The target is an archaeal AMMECR1 domain-containing protein.

Target sequence: MEVTILTKPEPYSEPKKMLPDLVRIGRDGLIVSRGPFSGLLLPQVAPECGFDAMDFLSQTCLKAGLPPDAWLDEDTEVQHFEAQIFAEAAPEREVIEKSYADTTCGT

Starting nanobody, numbered sequentially rather than by an antibody scheme: QVQLQESGGGSVQPGGSLTLSCAASGYTFSIANMGWFRQAPGKENEGVAAIIIIFDIKTYADSVKGRFTISRDNAKDTVYLRMNSLKPEDTAIYYCASLHFGSVPSGEYDYWGQGTQVTVSS

The two are predicted to dock like this:
Amino acid sequence: MEVTILTKPEPYSEPKKMLPDLVRIGRDGLIVSRGPFSGLLLPQVAPECGFDAMDFLSQTCLKAGLPPDAWLDEDTEVQHFEAQIFAEAAPEREVIEKSYADTTCGT
Amino acid sequence: QVQLQESGGGSVQPGGSLTLSCAASGYTFSIANMGWFRQAPGKENEGVAAIIIIFDIKTYADSVKGRFTISRDNAKDTVYLRMNSLKPEDTAIYYCASLHFGSVPSGEYDYWGQGTQVTVSS
């Protein structure tokens, strides 16, 4: 049985240009918000899809319905959170393959 | 299959209030991102409000801040838009929309309701 624990999202307070250096691939989930638009990607999405930090920021913007570079704008809030998954010691290859059985990239 | 159904629209005088509901089915509600959009006759569709349900993170267009409140009831798989201090400019068909949780999107909302009319007439 798997149990997922999500931490409370916190905004980045650093300048936008530093965000690619601060995003921890495989550890951080991202939330992007601007005006009436918001979107979320889970921490596993970036490593599963082969995203680096800039890709992950851009894809989270697209998830929100925003342009891929929206995370650079001062009007855009970027928040981060973590997810911890507690599971039996299962082969990661088998779990990942079953999770992707019917998708092109993550879910 | 995913279905979204809006309700609660109607006609009110300026300054009045309405609450819209969007009942969702066919997917896990608590992990959805939900949004409200509106389209007035002859105008483009515009975003009004959104909620990331699992974190209760709410966002609004500047034109509705302080007047509209988005909320949800997870037991009923329903998202609400409480609209106070309504103005004639708020007249539109209101749509709810949903994004699938956990997948990389095409950049568009995945599912849309059929819309509910809100008319604010003086």

All structures and binding changes here are computed predictions, not lab measurements.

## Round 1: CDR2 and CDR3

The swaps are I52W+F55L+S103T+V104D. In the binder's CDR2, I52 rests against target I31, S38, G39 and L40, and F55 against L6, P9, I31, L40 and F81. In CDR3, S103's backbone hydrogen-bonds to target K63, and V104 meets target C105.

My guess, from the prediction, is that this set greatly weakens binding. No reliable pose emerges, and the four swaps can't be separated here.

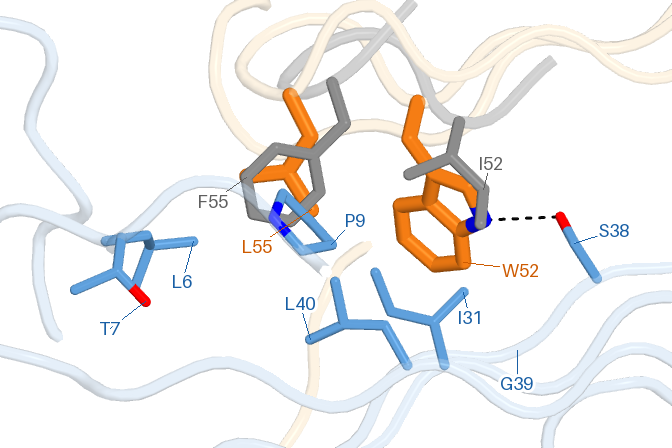
F55L and I52W near target L6, P9, I31 and L40, with old side chains gray, new ones orange and target residues blue. In every panel, a dashed line is a polar contact in that particular model; a bond that most other predictions lack is treated as absent in the text.

## Round 2: position 109

Y109I replaces a CDR3 tyrosine that only grazes target S38.

Introducing it should leave predicted binding about the same. The isoleucine makes no lasting contact, so the ring probably contributes little. The starting sequence remains the working design.

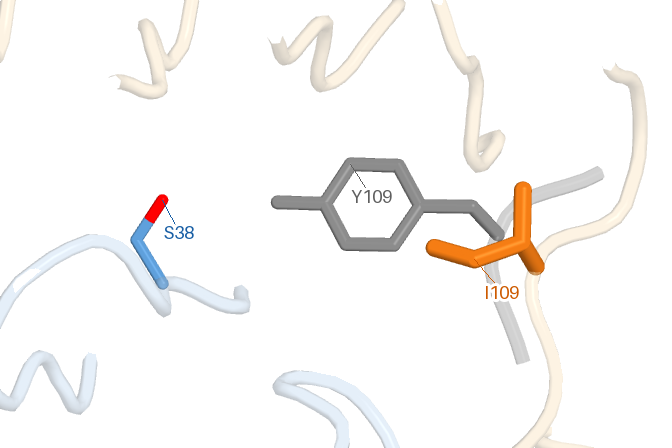
Y109I beside target S38.

## Round 3: mostly CDR2

Next is I54R+F55L+I57L+G102Y. Binder I54 touches target L6, F55 covers its hydrophobic patch, I57 touches target I31, and G102 brushes V45 and K63.

With these present, the binder's hold is predicted to loosen sharply. Again there is no dependable pose, and F55L is common to both rejected sets.

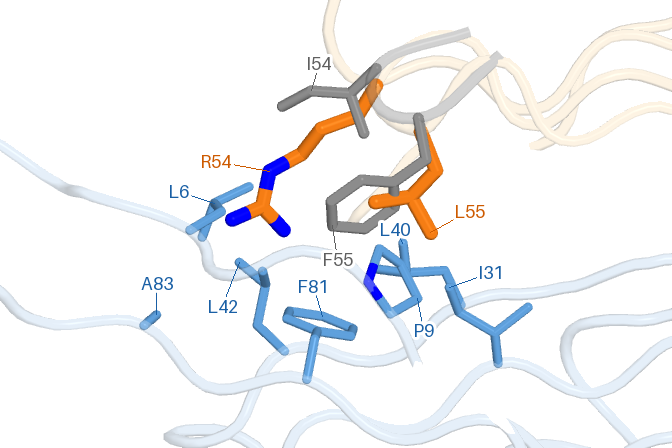
F55L and I54R, laid onto the earlier design's pose, near target L6, P9, I31, L40 and F81.

## Round 4: position 55

F55L now comes alone, replacing the ring that spans target L6, P9, I31, L40 and F81.

This variant is likely to bind far less avidly than the working design, and is dropped. It has no credible pose. Leucine is hydrophobic too, but probably lacks the broad, flat face to cover this patch. The swap could account for rounds 1 and 3 by itself.

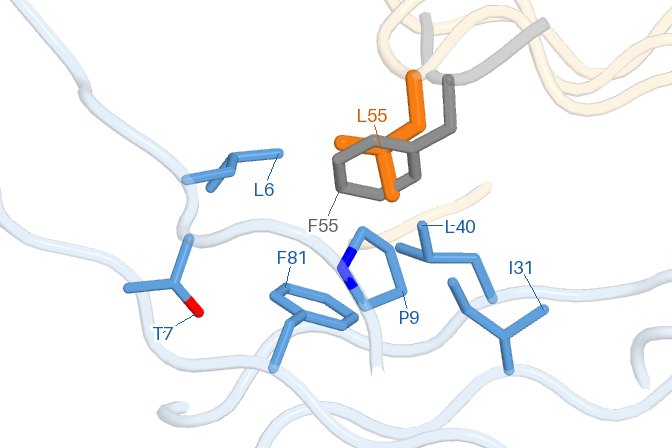
F55L among target L6, P9, I31, L40 and F81.

## Round 5: position 31

I31D changes the binder's own I31, a CDR1 residue with no consistent target contact.

The computed result is a gain in affinity, and I31D joins the working design. The aspartate only skims target I96 and E97. Elsewhere, binder F101 and G107 gain backbone hydrogen bonds to target K63 and L62, while I52, I57 and T59 lose some packing. The benefit may be indirect, since the aspartate's own contacts don't explain it.

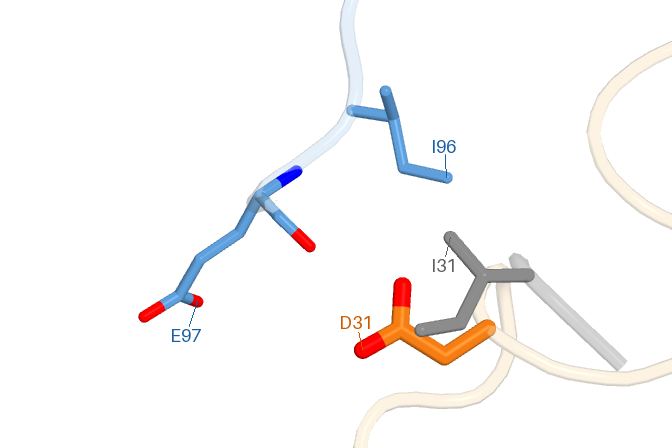
Binder I31D near target I96 and E97.

## Round 6: along CDR3

The swaps are H100D+F101I+G102K+P105S. Binder H100 and F101 both hydrogen-bond to target K63 through their backbones, and F101 also lies against L40 and I96. G102 grazes K63, D102 and T103, while P105 leans on L62 and K63.

The prediction suggests better binding, so all four carry forward. D100 and I101 keep the backbone bonds, K102 reaches target L42 and Y100, and S105 is only lightly engaged. Binder S30 and N33 gain hydrogen bonds to target K98 and S38, though S103 loses one to K63. The loop may simply sit better, but no single swap can take the credit.

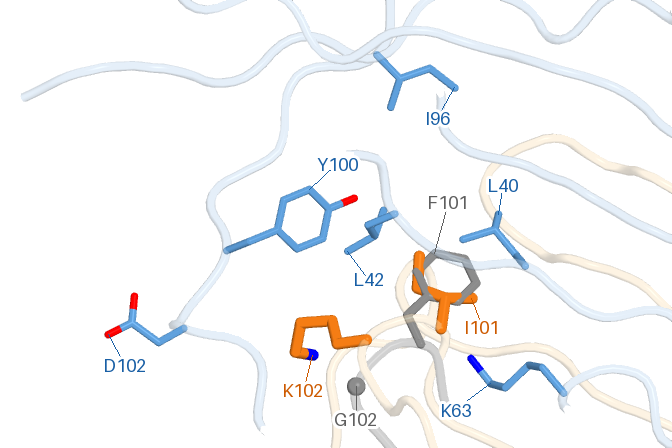
F101I and G102K near target L40, L42, K63 and Y100.

## Round 7: position 99

L99K replaces a CDR3 leucine lying against target K63.

My guess, on the modelled result, is that it strengthens binding, and it enters the working design. The lysine hydrogen-bonds to the backbones of target S38 and K63, while binder T59 gains a bond to G35's backbone and packing against target P36 and F37. Lysine beside lysine sounds unfavorable, but its long, flexible arm probably reaches carbonyl oxygens that leucine cannot bond to.

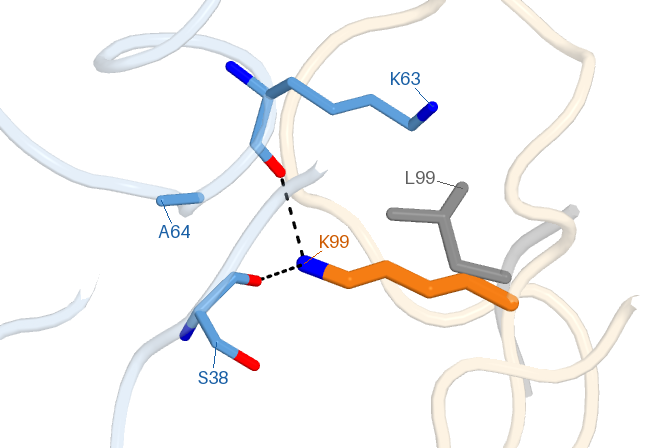
L99K with target S38, K63 and A64.

## Round 8: CDR2 and CDR3

In T59S+D100Q+S105N+G107A, binder T59 starts out with those G35, P36 and F37 contacts. D100 and G107 make backbone bonds to target K63 and L62, and S105 brushes K63 and T104.

Introducing the set is expected to lower binding, so it is dropped. Q100 keeps its bond and N105 meets target G106, but S59 retains only P36, and A107 loses the L62 bond. Either loss could matter.

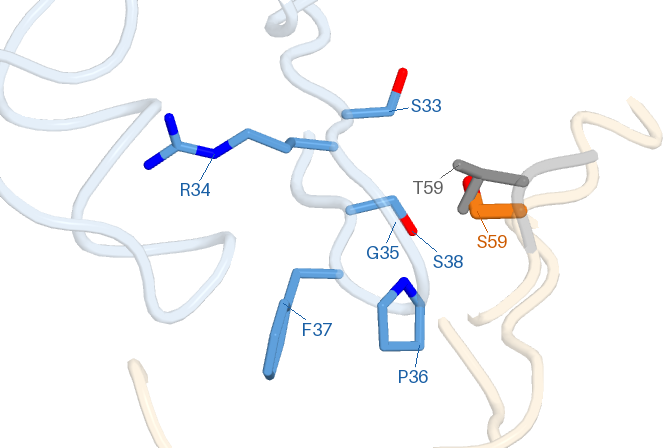
T59S beside target G35, P36 and F37.

## Round 9: position 105

S105T adds a methyl group to a binder serine in light contact with target K63 and T104.

With it present, the predicted hold stays about level, and the working design keeps serine. Threonine settles against target G106, apparently a contact worth little.

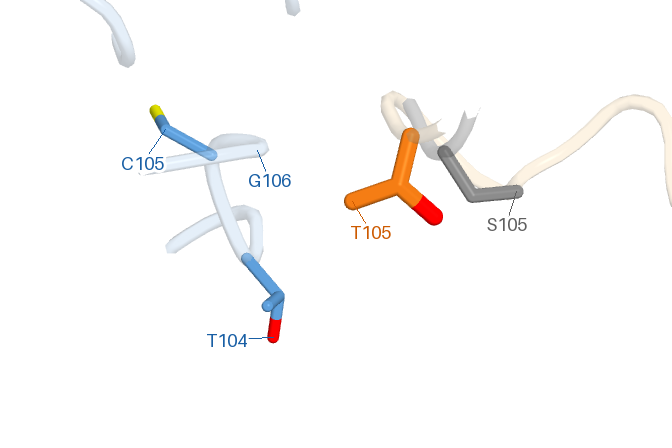
S105T near target T104, C105 and G106.

## Round 10: position 59

T59I changes the CDR2 threonine that bonds to target G35's backbone and nestles against P36 and F37.

The variant is likely to bind far less avidly, and T59 stays. Isoleucine touches target P36 and S38 but has no hydroxyl for G35. Binder Y60 also loses its backbone bond to G35, and I52 loses target I31 and S38. A larger, nonpolar side chain seems to unseat this whole edge.

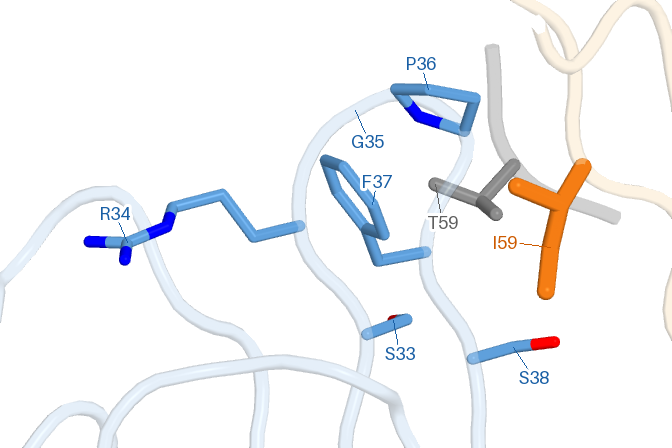
T59I beside target G35, P36, F37 and S38.

## Round 11: along CDR3

The set is K99Q+I101Y+V104I+S105P. Binder K99 bridges the backbones of target S38 and K63, and I101 touches L40 and bonds to K63. V104 sits against V45, F51 and T104, with S105 at the fringe.

The computed result is a large loss in affinity, and nothing is kept. Y101, I104 and P105 all find packing, but Q99 no longer reaches S38, and position 101 loses its K63 bond. Those missing bonds may outweigh the added contact.

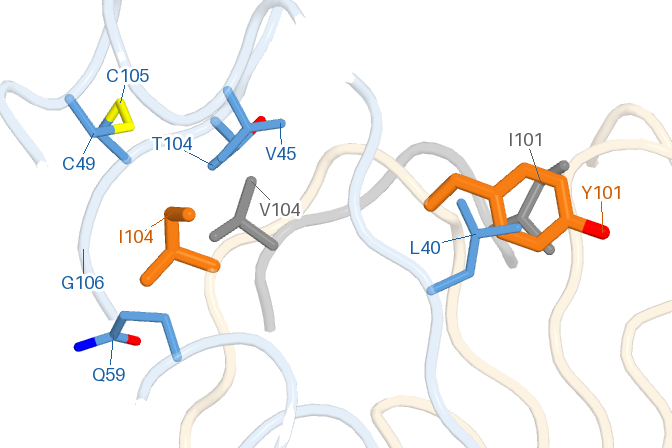
V104I and I101Y near target L40, V45, T104 and C105.

## Round 12: position 104

V104P replaces the CDR3 valine lodged against target V45, F51 and T104.

The prediction suggests poorer binding, so valine stays. Proline keeps V45 and F51 and trades T104 for C49, while binder D100 gains a salt bridge to K63. These contacts don't explain the decline, though proline may constrain the loop awkwardly.

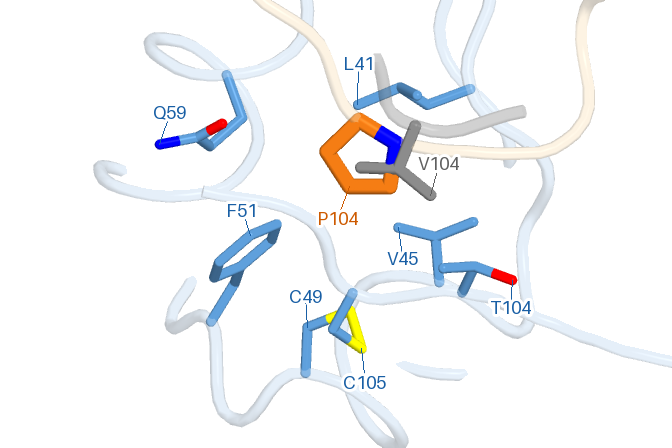
V104P among target V45, C49, F51 and T104.

## Round 13: position 33

N33K changes a CDR1 asparagine that hydrogen-bonds to target S38.

My guess, going by the prediction, is that it weakens binding greatly, and N33 stays. Lysine bonds to S38's backbone, but binder I52 loses target I31 and S38, and T59's bond shifts from G35 to P36. The longer side chain probably crowds a spot that asparagine fits.

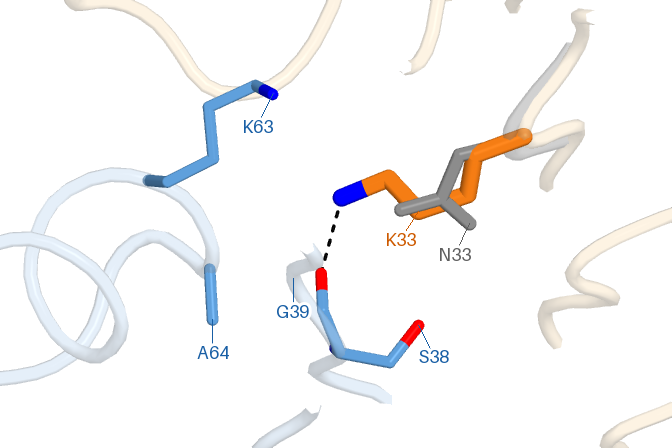
N33K near target S38, G39 and K63.

## Round 14: along CDR3

Next is K99R+I101V+K102S+S103R. Binder K99 holds target S38 and K63, I101 touches L40, and K102 now just grazes L42. I101 and S103 both bond to K63 through their backbones.

Introducing these is expected to lower binding steeply, so they are discarded. R99 keeps both bonds, R103 keeps its one, and S102 makes only glancing contacts. However, V101 loses K63, binder T59 loses target G35 and F37, and V104 loses V45. The disturbance seems to spread beyond the edited residues.

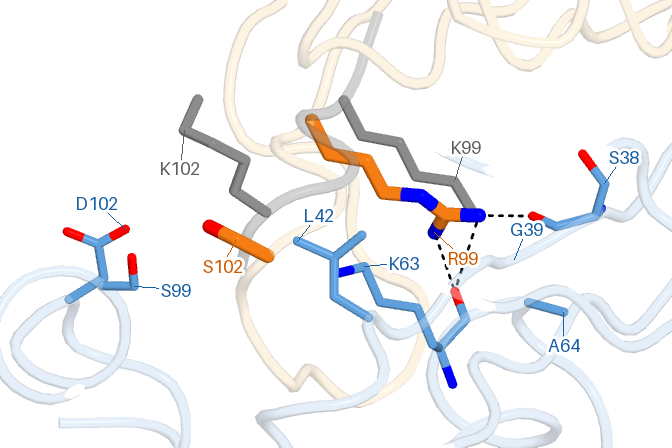
K99R and K102S near target S38, L42 and K63.

## Round 15: CDR3 again

In I101L+S103A+S106D+G107N, binder I101 and S103 begin with their K63 backbone bonds, and I101 with L40 as well. S106 skims target L62 and K63, and G107 bonds to L62's backbone.

With this set, the modelled hold loosens markedly, and the working design stands. L101 and A103 preserve their contacts, and D106 brushes K63. N107 loses the L62 bond, and binder T59 loses target G35 and F37. As in round 8, replacing glycine coincides with losing that bond, though neither round isolates it.

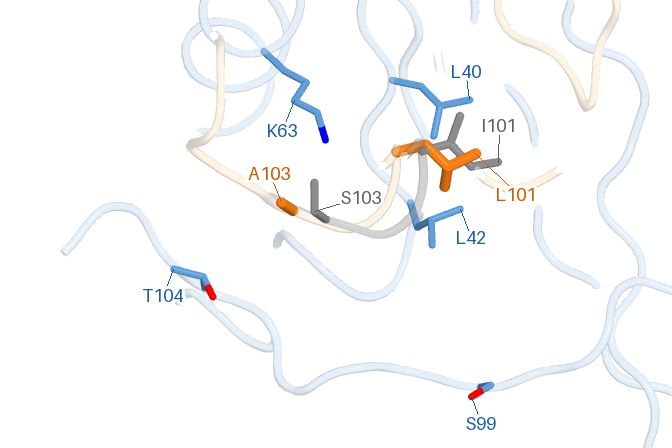
I101L and S103A near target L40, K63 and T104.

## Round 16: position 52

I52W, alone this time, replaces the CDR2 isoleucine tucked against target I31, S38 and L40.

The variant is likely to bind far less avidly, and is dropped. No trustworthy pose forms, presumably because tryptophan is too bulky for the space.

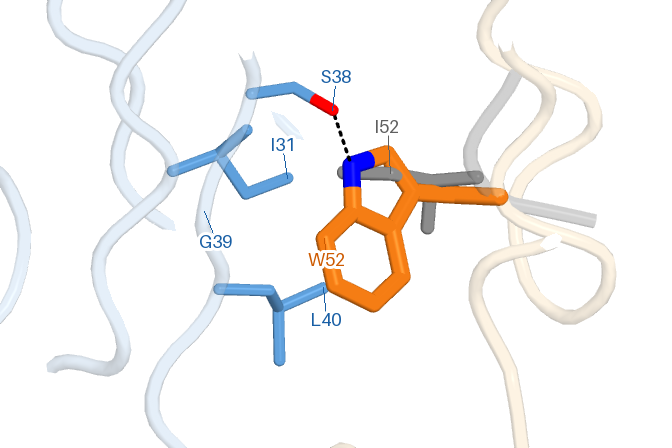
I52W with target I31, S38, G39 and L40.

## Round 17: position 52 again

I52A shrinks the same binder side chain, which meets target I31, S38 and L40.

The computed result is a large loss in affinity, so I52 stays. Alanine keeps only a faint touch on L40, probably leaving a gap. With round 16, this points to a site that needs a close match in size.

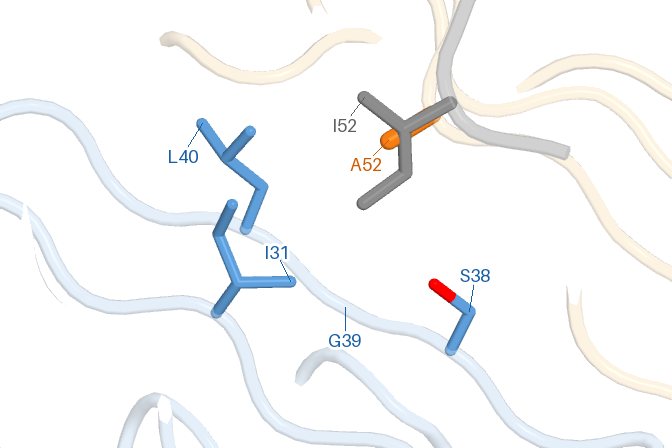
I52A with target I31, S38, G39 and L40.

## Round 18: mostly CDR2

The swaps are A50K+I52F+T59E+K102Y. Binder A50 grazes target P36 and S38, I52 fills its niche by L40, T59 grips the G35 to F37 stretch, and K102 brushes L42.

The prediction suggests far poorer binding, and the set is rejected. No convincing pose remains. Added bulk at 52 and charge at 59 are plausible causes, but neither is isolated.

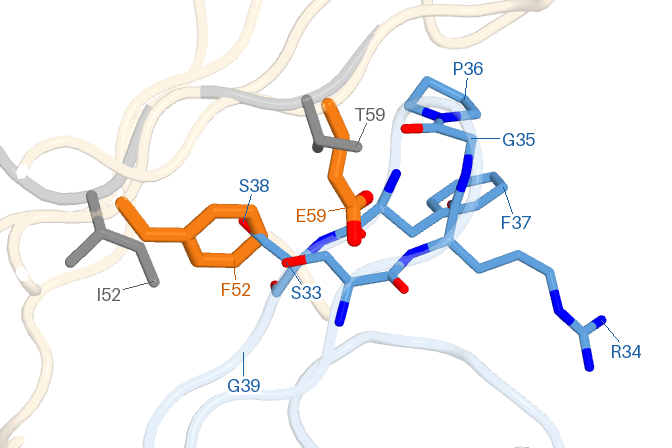
T59E and I52F, laid onto the earlier design's pose, near target G35, P36, F37 and S38.

## What this target wants

The best design is the one from round 7, carrying I31D+L99K+H100D+F101I+G102K+P105S. It is predicted to bind far better than the start, with a confidently modelled interface.

Final sequence: QVQLQESGGGSVQPGGSLTLSCAASGYTFSDANMGWFRQAPGKENEGVAAIIIIFDIKTYADSVKGRFTISRDNAKDTVYLRMNSLKPEDTAIYYCASKDIKSVSSGEYDYWGQGTQVTVSS

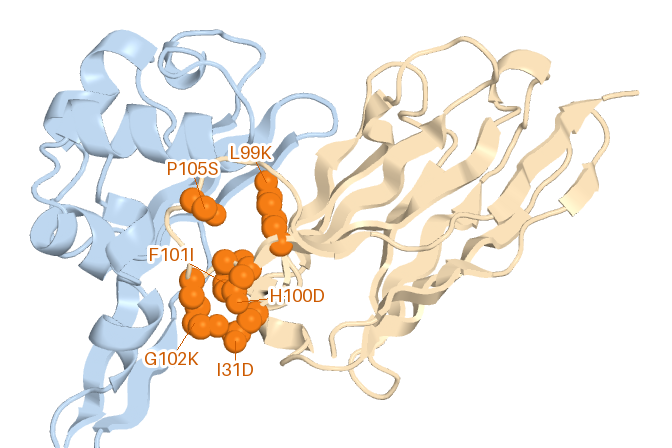
The whole final complex, with the target pale blue, the binder pale orange and side chains that differ from the start as orange spheres.

In CDR2, the predictions favor an aromatic F55 over the target's L6, P9, I31, L40 and F81, and a medium-sized I52 beside it. They also favor compact polar residues: binder T59, which joins Y60 in bonding to target G35, and CDR1's N33 at target S38.

In CDR3, they favor lysine at 99, bridging the backbones of target S38 and K63. The loop's own backbone bonds to K63 from positions 100, 101 and 103, and to L62 from G107. Hydrophobic I101 and V104 cover target L40 and the V45 and F51 patch. Aspartate is preferred to isoleucine at binder 31, while positions 105 and 109 tolerate the single swaps tried.

They disfavor leucine at 55, much larger or smaller residues at 52, isoleucine at 59, lysine at 33 and proline at 104. New contacts generally fail to pay off when the bonds to target G35, S38, L62 or K63 are lost along the way.